An arginine juts from a loop on the putative HTH-type transcriptional regulator YusO of Corynebacterium endometrii, with a second arginine right beside it. This positively charged loop and a nearby helix form the site for a 64-residue minibinder. All structures and binding outcomes here come from computation, not measurement.

Target sequence: MHKTKGGKMDNVAEGRRQWAKHNGQESADILASVTSTIRLAQYFVSGGDKSLEPFGITFAQFELLTLLNYARRGYLPMSSIASRLQVPPPSLTHTVRKLEREGLLERTPDPQDKRSLRVSLTDQGTVLLSSATPAFNAFLASLELDSQARETLIEVSARLRGFEI

Starting binder: DDDDPNETPEERDARIDREEFEAQLRRLARRFRRALRAIRSGKASPDAEILAGALAERMLSMLQ

Predicted structure:
């Protein structure tokens, strides 16, 4: 299907118009706020992935490596990582196994908890992360989120998710 | 401390945390010295210089 030369269609706006016809304007405005936020999140992930593509890692993988880099003890248990990243354990296990195969992190048994593995960043992972972080920061800067936009996004997200700022 | 039977659970947790923190500093220092030796030997890749810098920054951050 071809796009018209008149520009890109904003599917959020079209969804808003259709919903209003059947469910009222206030409901449509709330829906548009929800769908717009979902599209914005997808936009952030896609842009982060693109900025990290030269380093062979995704936004999700970058988050994991960064978390390990700042771990106070130099490692984190798998359960702690799953909790902090808010990801399902099977998805985390897949990602950790992949990054371990690539030599970026390693898993070792936890002597205090036989059912747990400790995950730590390798030297190779440290080098990759050090090289990738400037590119990711450049992506963040390119978003041109002014102070008011940043504050609004953080405040609304925290409030709706039940957190105090 | 294994030799302090009067240590509370909270005191034990704090001691273990301090010990793990110090162990991490020693590991970072060891990795840093290894990277420096590779650089001094003339056999290091550019990665060894990047690694040494990153490890130094991490150790300084932990000491603040």
């Amino acid at each position: 299907m071809h796009k018209t030369k008149g520009g890109k269609m904003d599917n959020v706006a079209e969804g808003r118009r259709q919903w209003a016809k059947h469910n009222g304007q206030e409901s449509a405005d709330i829906l548009a706020s929800v769908t717009s936020t979902i599209r914005l999140a997808q936009y952030f992930v896609s842009g982060g992935d693109k900025s990290l593509e030269p380093f062979g890692i995704t936004f999700a993988q970058f988050e994991l490596l960064t978390l390990l880099n700042y771990a106070r003890r130099g490692y984190l248990p798998m359960s702690s990582i799953a909790s902090r990243l808010q990801v399902p354990p099977p998805s985390l296990t897949h990602t950790v196994r992949k990054l371990e195969r690539e030599g970026l992190l390693e898993r070792t048994p936890d002597p205090q908890d036989k059912r747990s593995l400790r995950v730590s960043l390798t030297d190779q992972g440290t080098v990759l992360l050090s090289s990738a972080t400037p590119a990711f920061n450049a992506f963040l800067a390119s978003l041109e989120l002014d102070s008011q936009a940043r504050e609004t996004l953080i405040e609304v997200s925290a409030r709706l998710r039940g957190f105090e700022i | 401390d294994d030799d302090d039977p009067n240590e509370t659970p909270e005191e034990r947790d704090a001691r273990i945390d301090r010990e793990e923190f110090e162990a991490q500093l020693r590991r970072l220092a060891r990795r840093f010295r290894r990277a420096l030796r590779a650089i001094r030997s003339g056999k290091a890749s550019p990665d060894a210089e990047i690694l040494a810098g990153a490890l130094a920054e991490r150790m300084l951050s932990m000491l603040q």

The binder's first helix runs along the target's Arg72, Arg73 and Gly74 and reaches its Asp123. The second helix covers the target's Thr126 and Val127 and hydrogen-bonds to its backbone from Asn69 to Ala71. Each variant mutates the working design, meaning the best binder so far.

## Variant 1: Asp17 to Gln

The binder's Asp17, on the first helix, forms a salt bridge with the target's Arg72. If you change it to Gln, predicted binding goes down. Gln17 only grazes Arg72, and although the binder's Glu20 gains a salt bridge to target Arg73, that apparently cannot make up for the lost charge.

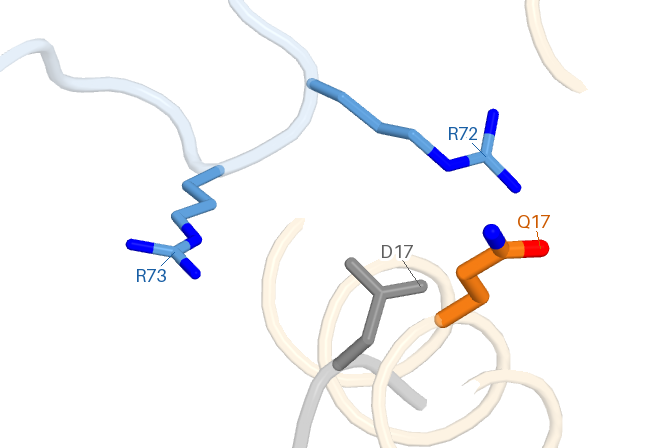
Asp17 to Gln, with the old side chain in gray, the new one in orange, and the target's Arg72 and Arg73 in blue. Dashes in these pictures mark polar contacts in a single prediction; some don't hold up in repeat predictions, and the text doesn't count them.

## Variant 2: Gln24 to Lys

The binder's Gln24 rests against Arg73 and Gly74 in the target loop. Calculations indicate that Gln24 to Lys strongly disfavors complex formation. No reliable binding pose emerges, perhaps because a long, positive side chain fits poorly against an already positive loop.

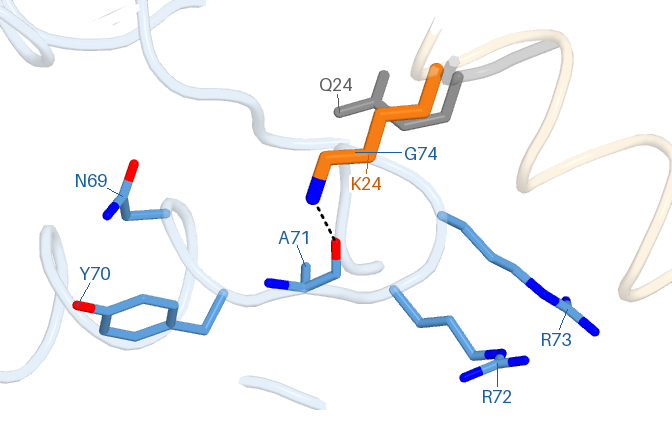
Gln24 to Lys, beside target residues Asn69 through Gly74.

## Variant 3: Gly53 to Trp

Gly53, on the binder's second helix, makes no lasting contact with the target. The prediction places Gly53 to Trp above the working design. Trp53 makes no lasting contact either, so the interface does not explain the gain, though replacing a flexible glycine may steady the helix. The mutation is carried forward.

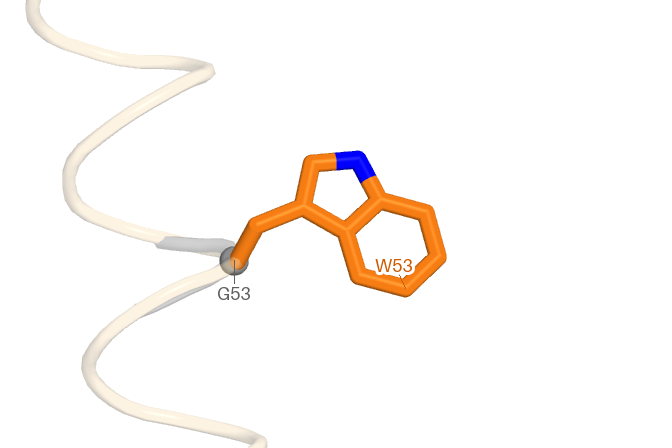
Gly53 to Trp, with no target residue close enough to be drawn.

## Variant 4: Glu20 to Asp

The binder's Glu20 lies against the target's Arg73. As a result of Glu20 to Asp, predicted affinity decreases sharply. Asp20 keeps that contact and adds a salt bridge to Arg73, but the binder's Asp17 and Phe21 stop packing against target Arg72, and its Arg58 loses a hydrogen bond to the backbone of target Ala71. The shorter acid may reach its partner at the cost of the surrounding fit.

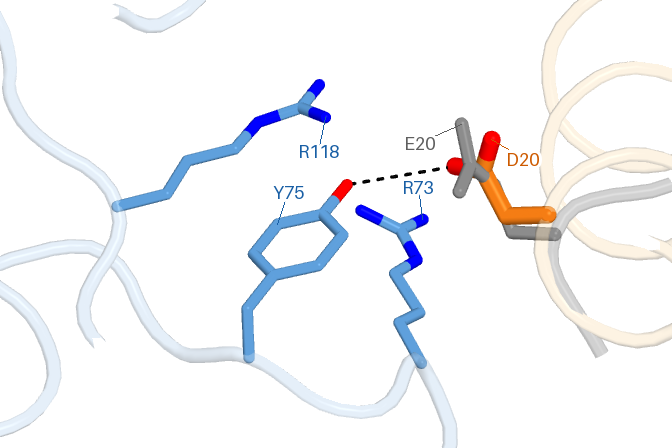
Glu20 to Asp, with the target's Arg73, Tyr75 and Arg118.

## Variant 5: Ile16 to Gln

Ile16, on the binder's first helix, just brushes the target's Arg73. Carrying Ile16 to Gln, the binder is expected to attach much less firmly. Gln16 has no consistent target contact, and neighboring Asp17 loses its packing against target Arg72. These small changes do not readily account for so large a drop.

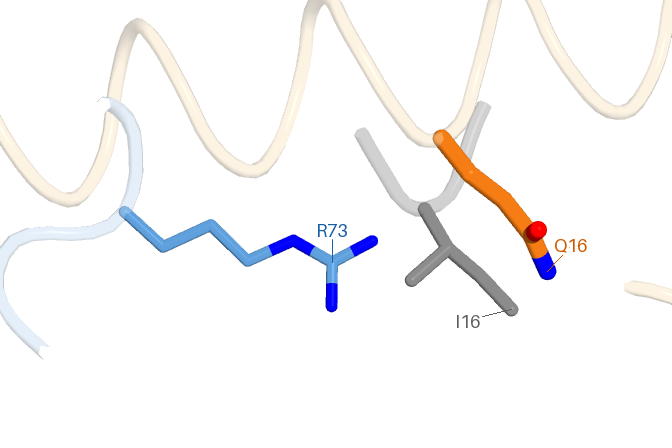
Ile16 to Gln, near the target's Arg73.

## Variant 6: Gln24 to Asn

Gln24 to Asn shortens the binder side chain that sits against target Arg73 and Gly74, while keeping its amide. Judged against the working design, it confers improved predicted binding. Asn24 retains both contacts and adds a hydrogen bond to the backbone of target Arg72, although the binder's Asp17 loses its packing on that residue. The shorter amide seems well sized to meet the loop's backbone, and it joins Trp53 in the working design.

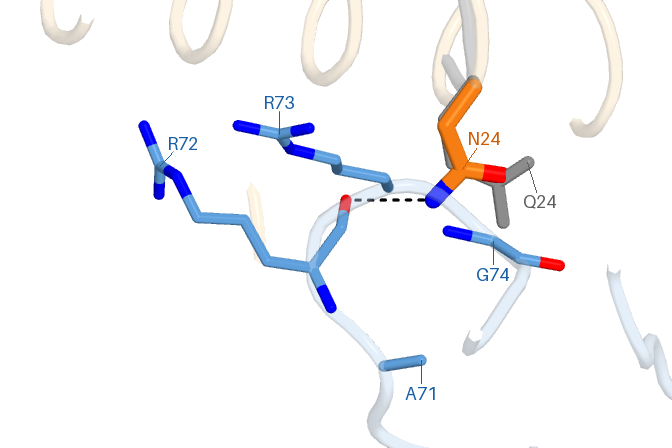
Gln24 to Asn, beside target residues Ala71 through Gly74.

## Variant 7: Asn24 to Arg

The binder's Asn24 now bonds to the backbone of target Arg72 and touches Arg73 and Gly74. If you change it to Arg, predicted binding goes down steeply. The model finds no convincing way to seat the binder, probably because of both bulk and charge repulsion.

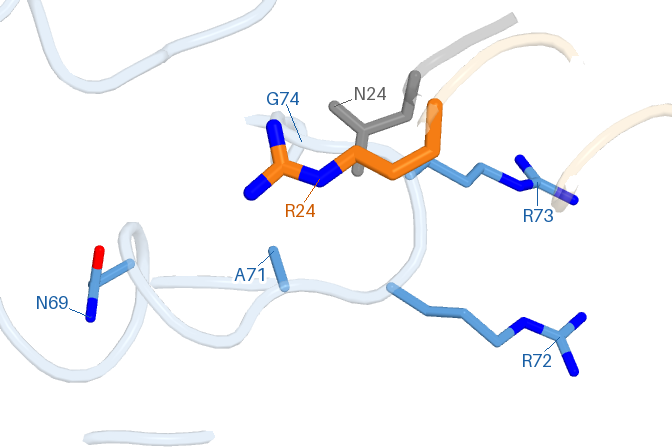
Asn24 to Arg, with the target's Asn69 and Ala71 through Gly74.

## Variant 8: Ala54 to Arg

Ala54, on the binder's second helix, lightly touches the target's Thr126 and Ser130. Calculations indicate that Ala54 to Arg strongly disfavors the complex. Arg54 presses against Ser130, while the binder's Ile50 loses contact with target Val127. The large side chain may wedge the helices of binder and target apart.

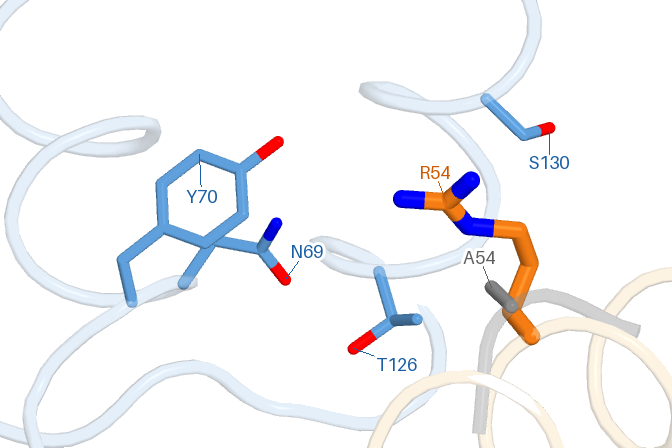
Ala54 to Arg, with the target's Asn69, Tyr70, Thr126 and Ser130.

## Variant 9: Phe21 to Tyr

The ring of the binder's Phe21 lies against the target's Arg72. The prediction places Phe21 to Tyr about level with the working design. Tyr21 makes the same contact, suggesting that the added hydroxyl contributes little. Phe21 stays.

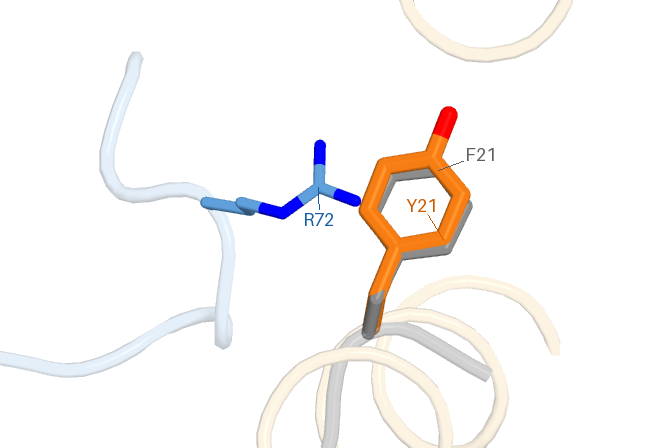
Phe21 to Tyr, beside the target's Arg72.

## Variant 10: Asp17 to Gln in a new background

With Trp53 and Asn24 in place, the binder's Asp17 forms salt bridges with both Arg72 and Arg73 of the target. As a result of Asp17 to Gln, computed affinity decreases. Gln17 merely skims Arg73, and the binder's Glu20 again picks up a salt bridge there. The same result in two backgrounds suggests that negative charge matters at position 17.

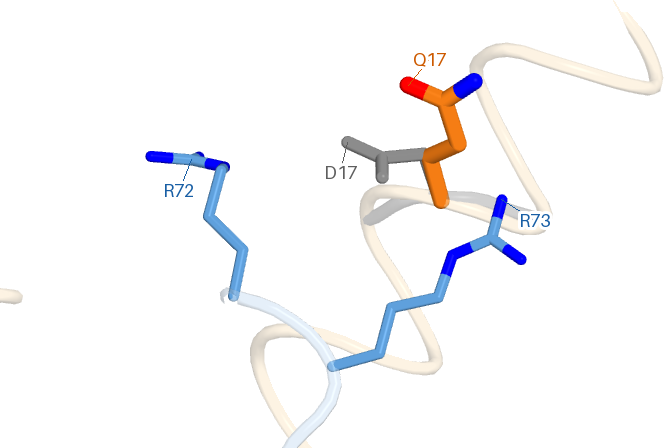
Asp17 to Gln, with the target's Arg72 and Arg73.

## Variant 11: Leu51 to Met

Leu51, on the binder's second helix, nestles among the target's Asp123, Thr126 and Val127. Carrying Leu51 to Met, the binder is predicted to attach far less firmly. Met51 touches the same residues, so the contacts leave the loss unexplained. Leucine's particular shape may fit better than a flexible, unbranched chain.

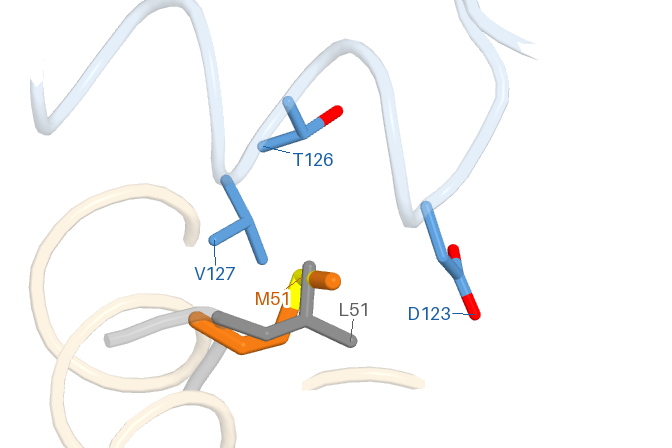
Leu51 to Met, with the target's Asp123, Thr126 and Val127.

## Variant 12: Glu20 to Tyr

In the working design, Glu20 touches the target's Arg73 and Tyr75 and hydrogen-bonds to the latter. Judged against that design, Glu20 to Tyr confers diminished predicted binding. Tyr20 keeps only the Arg73 contact, and the binder's Arg58 loses its bond to the backbone of target Ala71. Taken with the Asp result, this suggests that both glutamate's length and its acidic tip are useful.

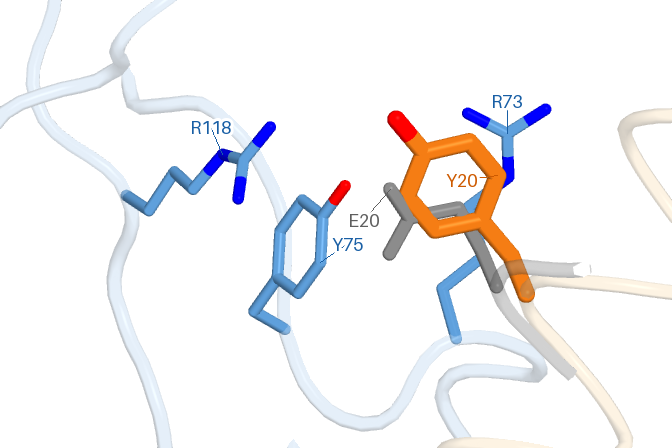
Glu20 to Tyr, with the target's Arg73, Tyr75 and Arg118.

## Variant 13: Leu51 to Ile

Leu51 to Ile moves the branch point of the binder side chain that meets target Asp123, Thr126 and Val127. The prediction places it far below the working design. Ile51 retains only Asp123, and the interface rearranges around it.

The binder's Ala54 settles onto target Thr126 and Val127, and its Arg58 trades a bond to the backbone of target Tyr70 for one to Thr126. Meanwhile, binder Arg31 and Asp47 lose their respective holds on Thr126 and Val127. As with Met, hydrophobicity without leucine's shape appears insufficient.

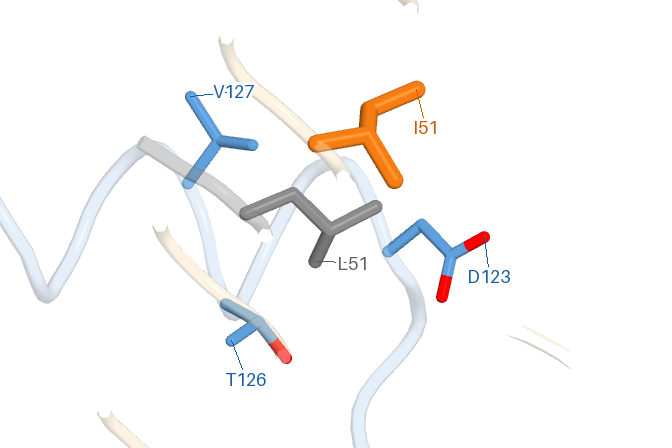
Leu51 to Ile, with the target's Asp123, Thr126 and Val127.

## Variant 14: Arg31 to Val

Arg31, on the binder's first helix, forms a salt bridge with target Asp123 and a hydrogen bond with Thr126. If you change it to Val, modelled binding falls sharply. Val31 hardly reaches Asp123, and the binder's Arg27 loses its bond to the backbone of target Arg73. Binder Arg58 also lets go of target Tyr70, while gaining a hydrogen bond to Asn69. Losing arginine's reach and charge seems to unsettle the wider interface.

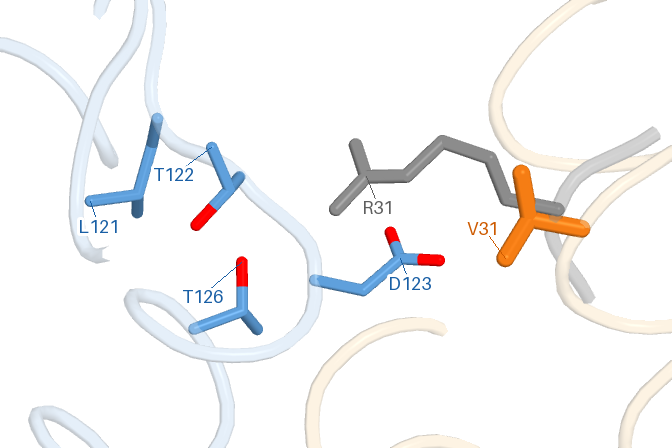
Arg31 to Val, with the target's Leu121, Thr122, Asp123 and Thr126.

## Variant 15: Asn24 to Met

Asn24 to Met puts a nonpolar side chain where the binder's amide bonds to the backbone of target Arg72. Calculations indicate that this strongly disfavors complex formation. No dependable pose is found. Because Met is neutral, charge alone is unlikely to explain this position's sensitivity, and length and hydrogen bonding probably count too.

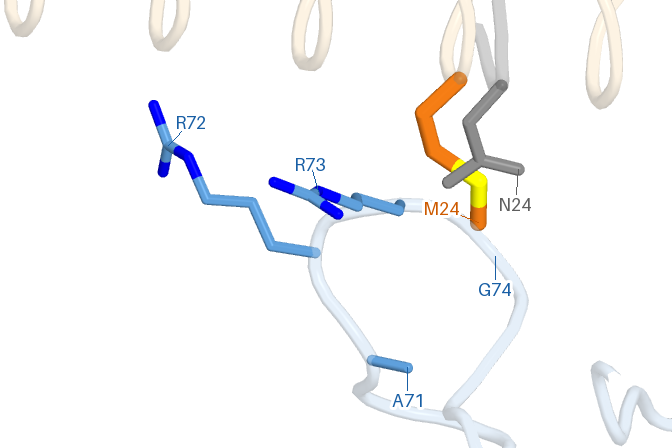
Asn24 to Met, beside target residues Ala71 through Gly74.

## Variant 16: Asn24 to Ser

Asn24 to Ser places a smaller polar group where the binder meets target Arg72, Arg73 and Gly74. Carrying it, the binder is expected to attach much less firmly. Ser24 still touches Arg73, but bonds to the backbone of Arg73 and Gly74 instead of Arg72, and binder Glu20 loses its packing against target Tyr75. Serine may be so short that it engages the loop in a less favorable position.

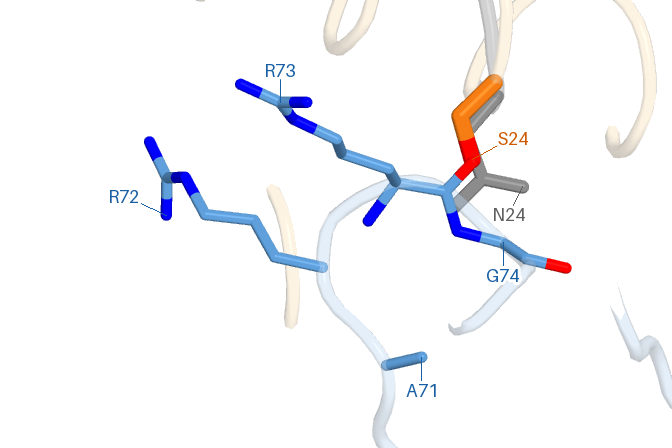
Asn24 to Ser, beside target residues Ala71 through Gly74.

## What this target wants

The best design combines Gly53 to Trp with Gln24 to Asn. It is predicted to bind far better than the starting binder, and its interface is modelled with confidence.

Final binder: DDDDPNETPEERDARIDREEFEANLRRLARRFRRALRAIRSGKASPDAEILAWALAERMLSMLQ

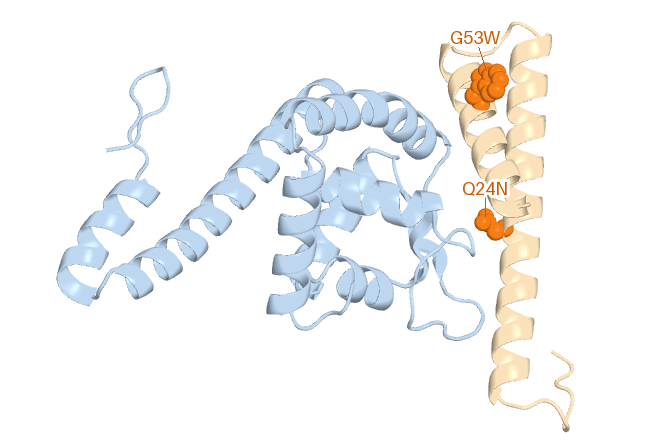
The final complex, with the target in pale blue, the binder in pale orange, and the binder's Asn24 and Trp53 as orange spheres.

Facing the target's arginine loop, the predictions favor a binder with an acid at position 17, glutamate at 20, and an aromatic ring at 21, where Phe and Tyr do about equally well. At 24 they favor asparagine, whose short amide bonds to the loop's backbone. Against the target helix, they favor Arg31 to pair with target Asp123, Leu51 for shape, and the small Ala54 over a bulky arginine.

The binder's Ile16 and Trp53 are also preferred over the alternatives tried, for reasons the contacts leave open. Its Arg27, Arg34, Asp47, Ile50 and Arg58 complete the modelled interface but are untested. The predictions argue against long, positive or very small side chains at 24, against removing the charge at 17 or 31, and against assuming that a conservative swap at 20 or 51 is harmless.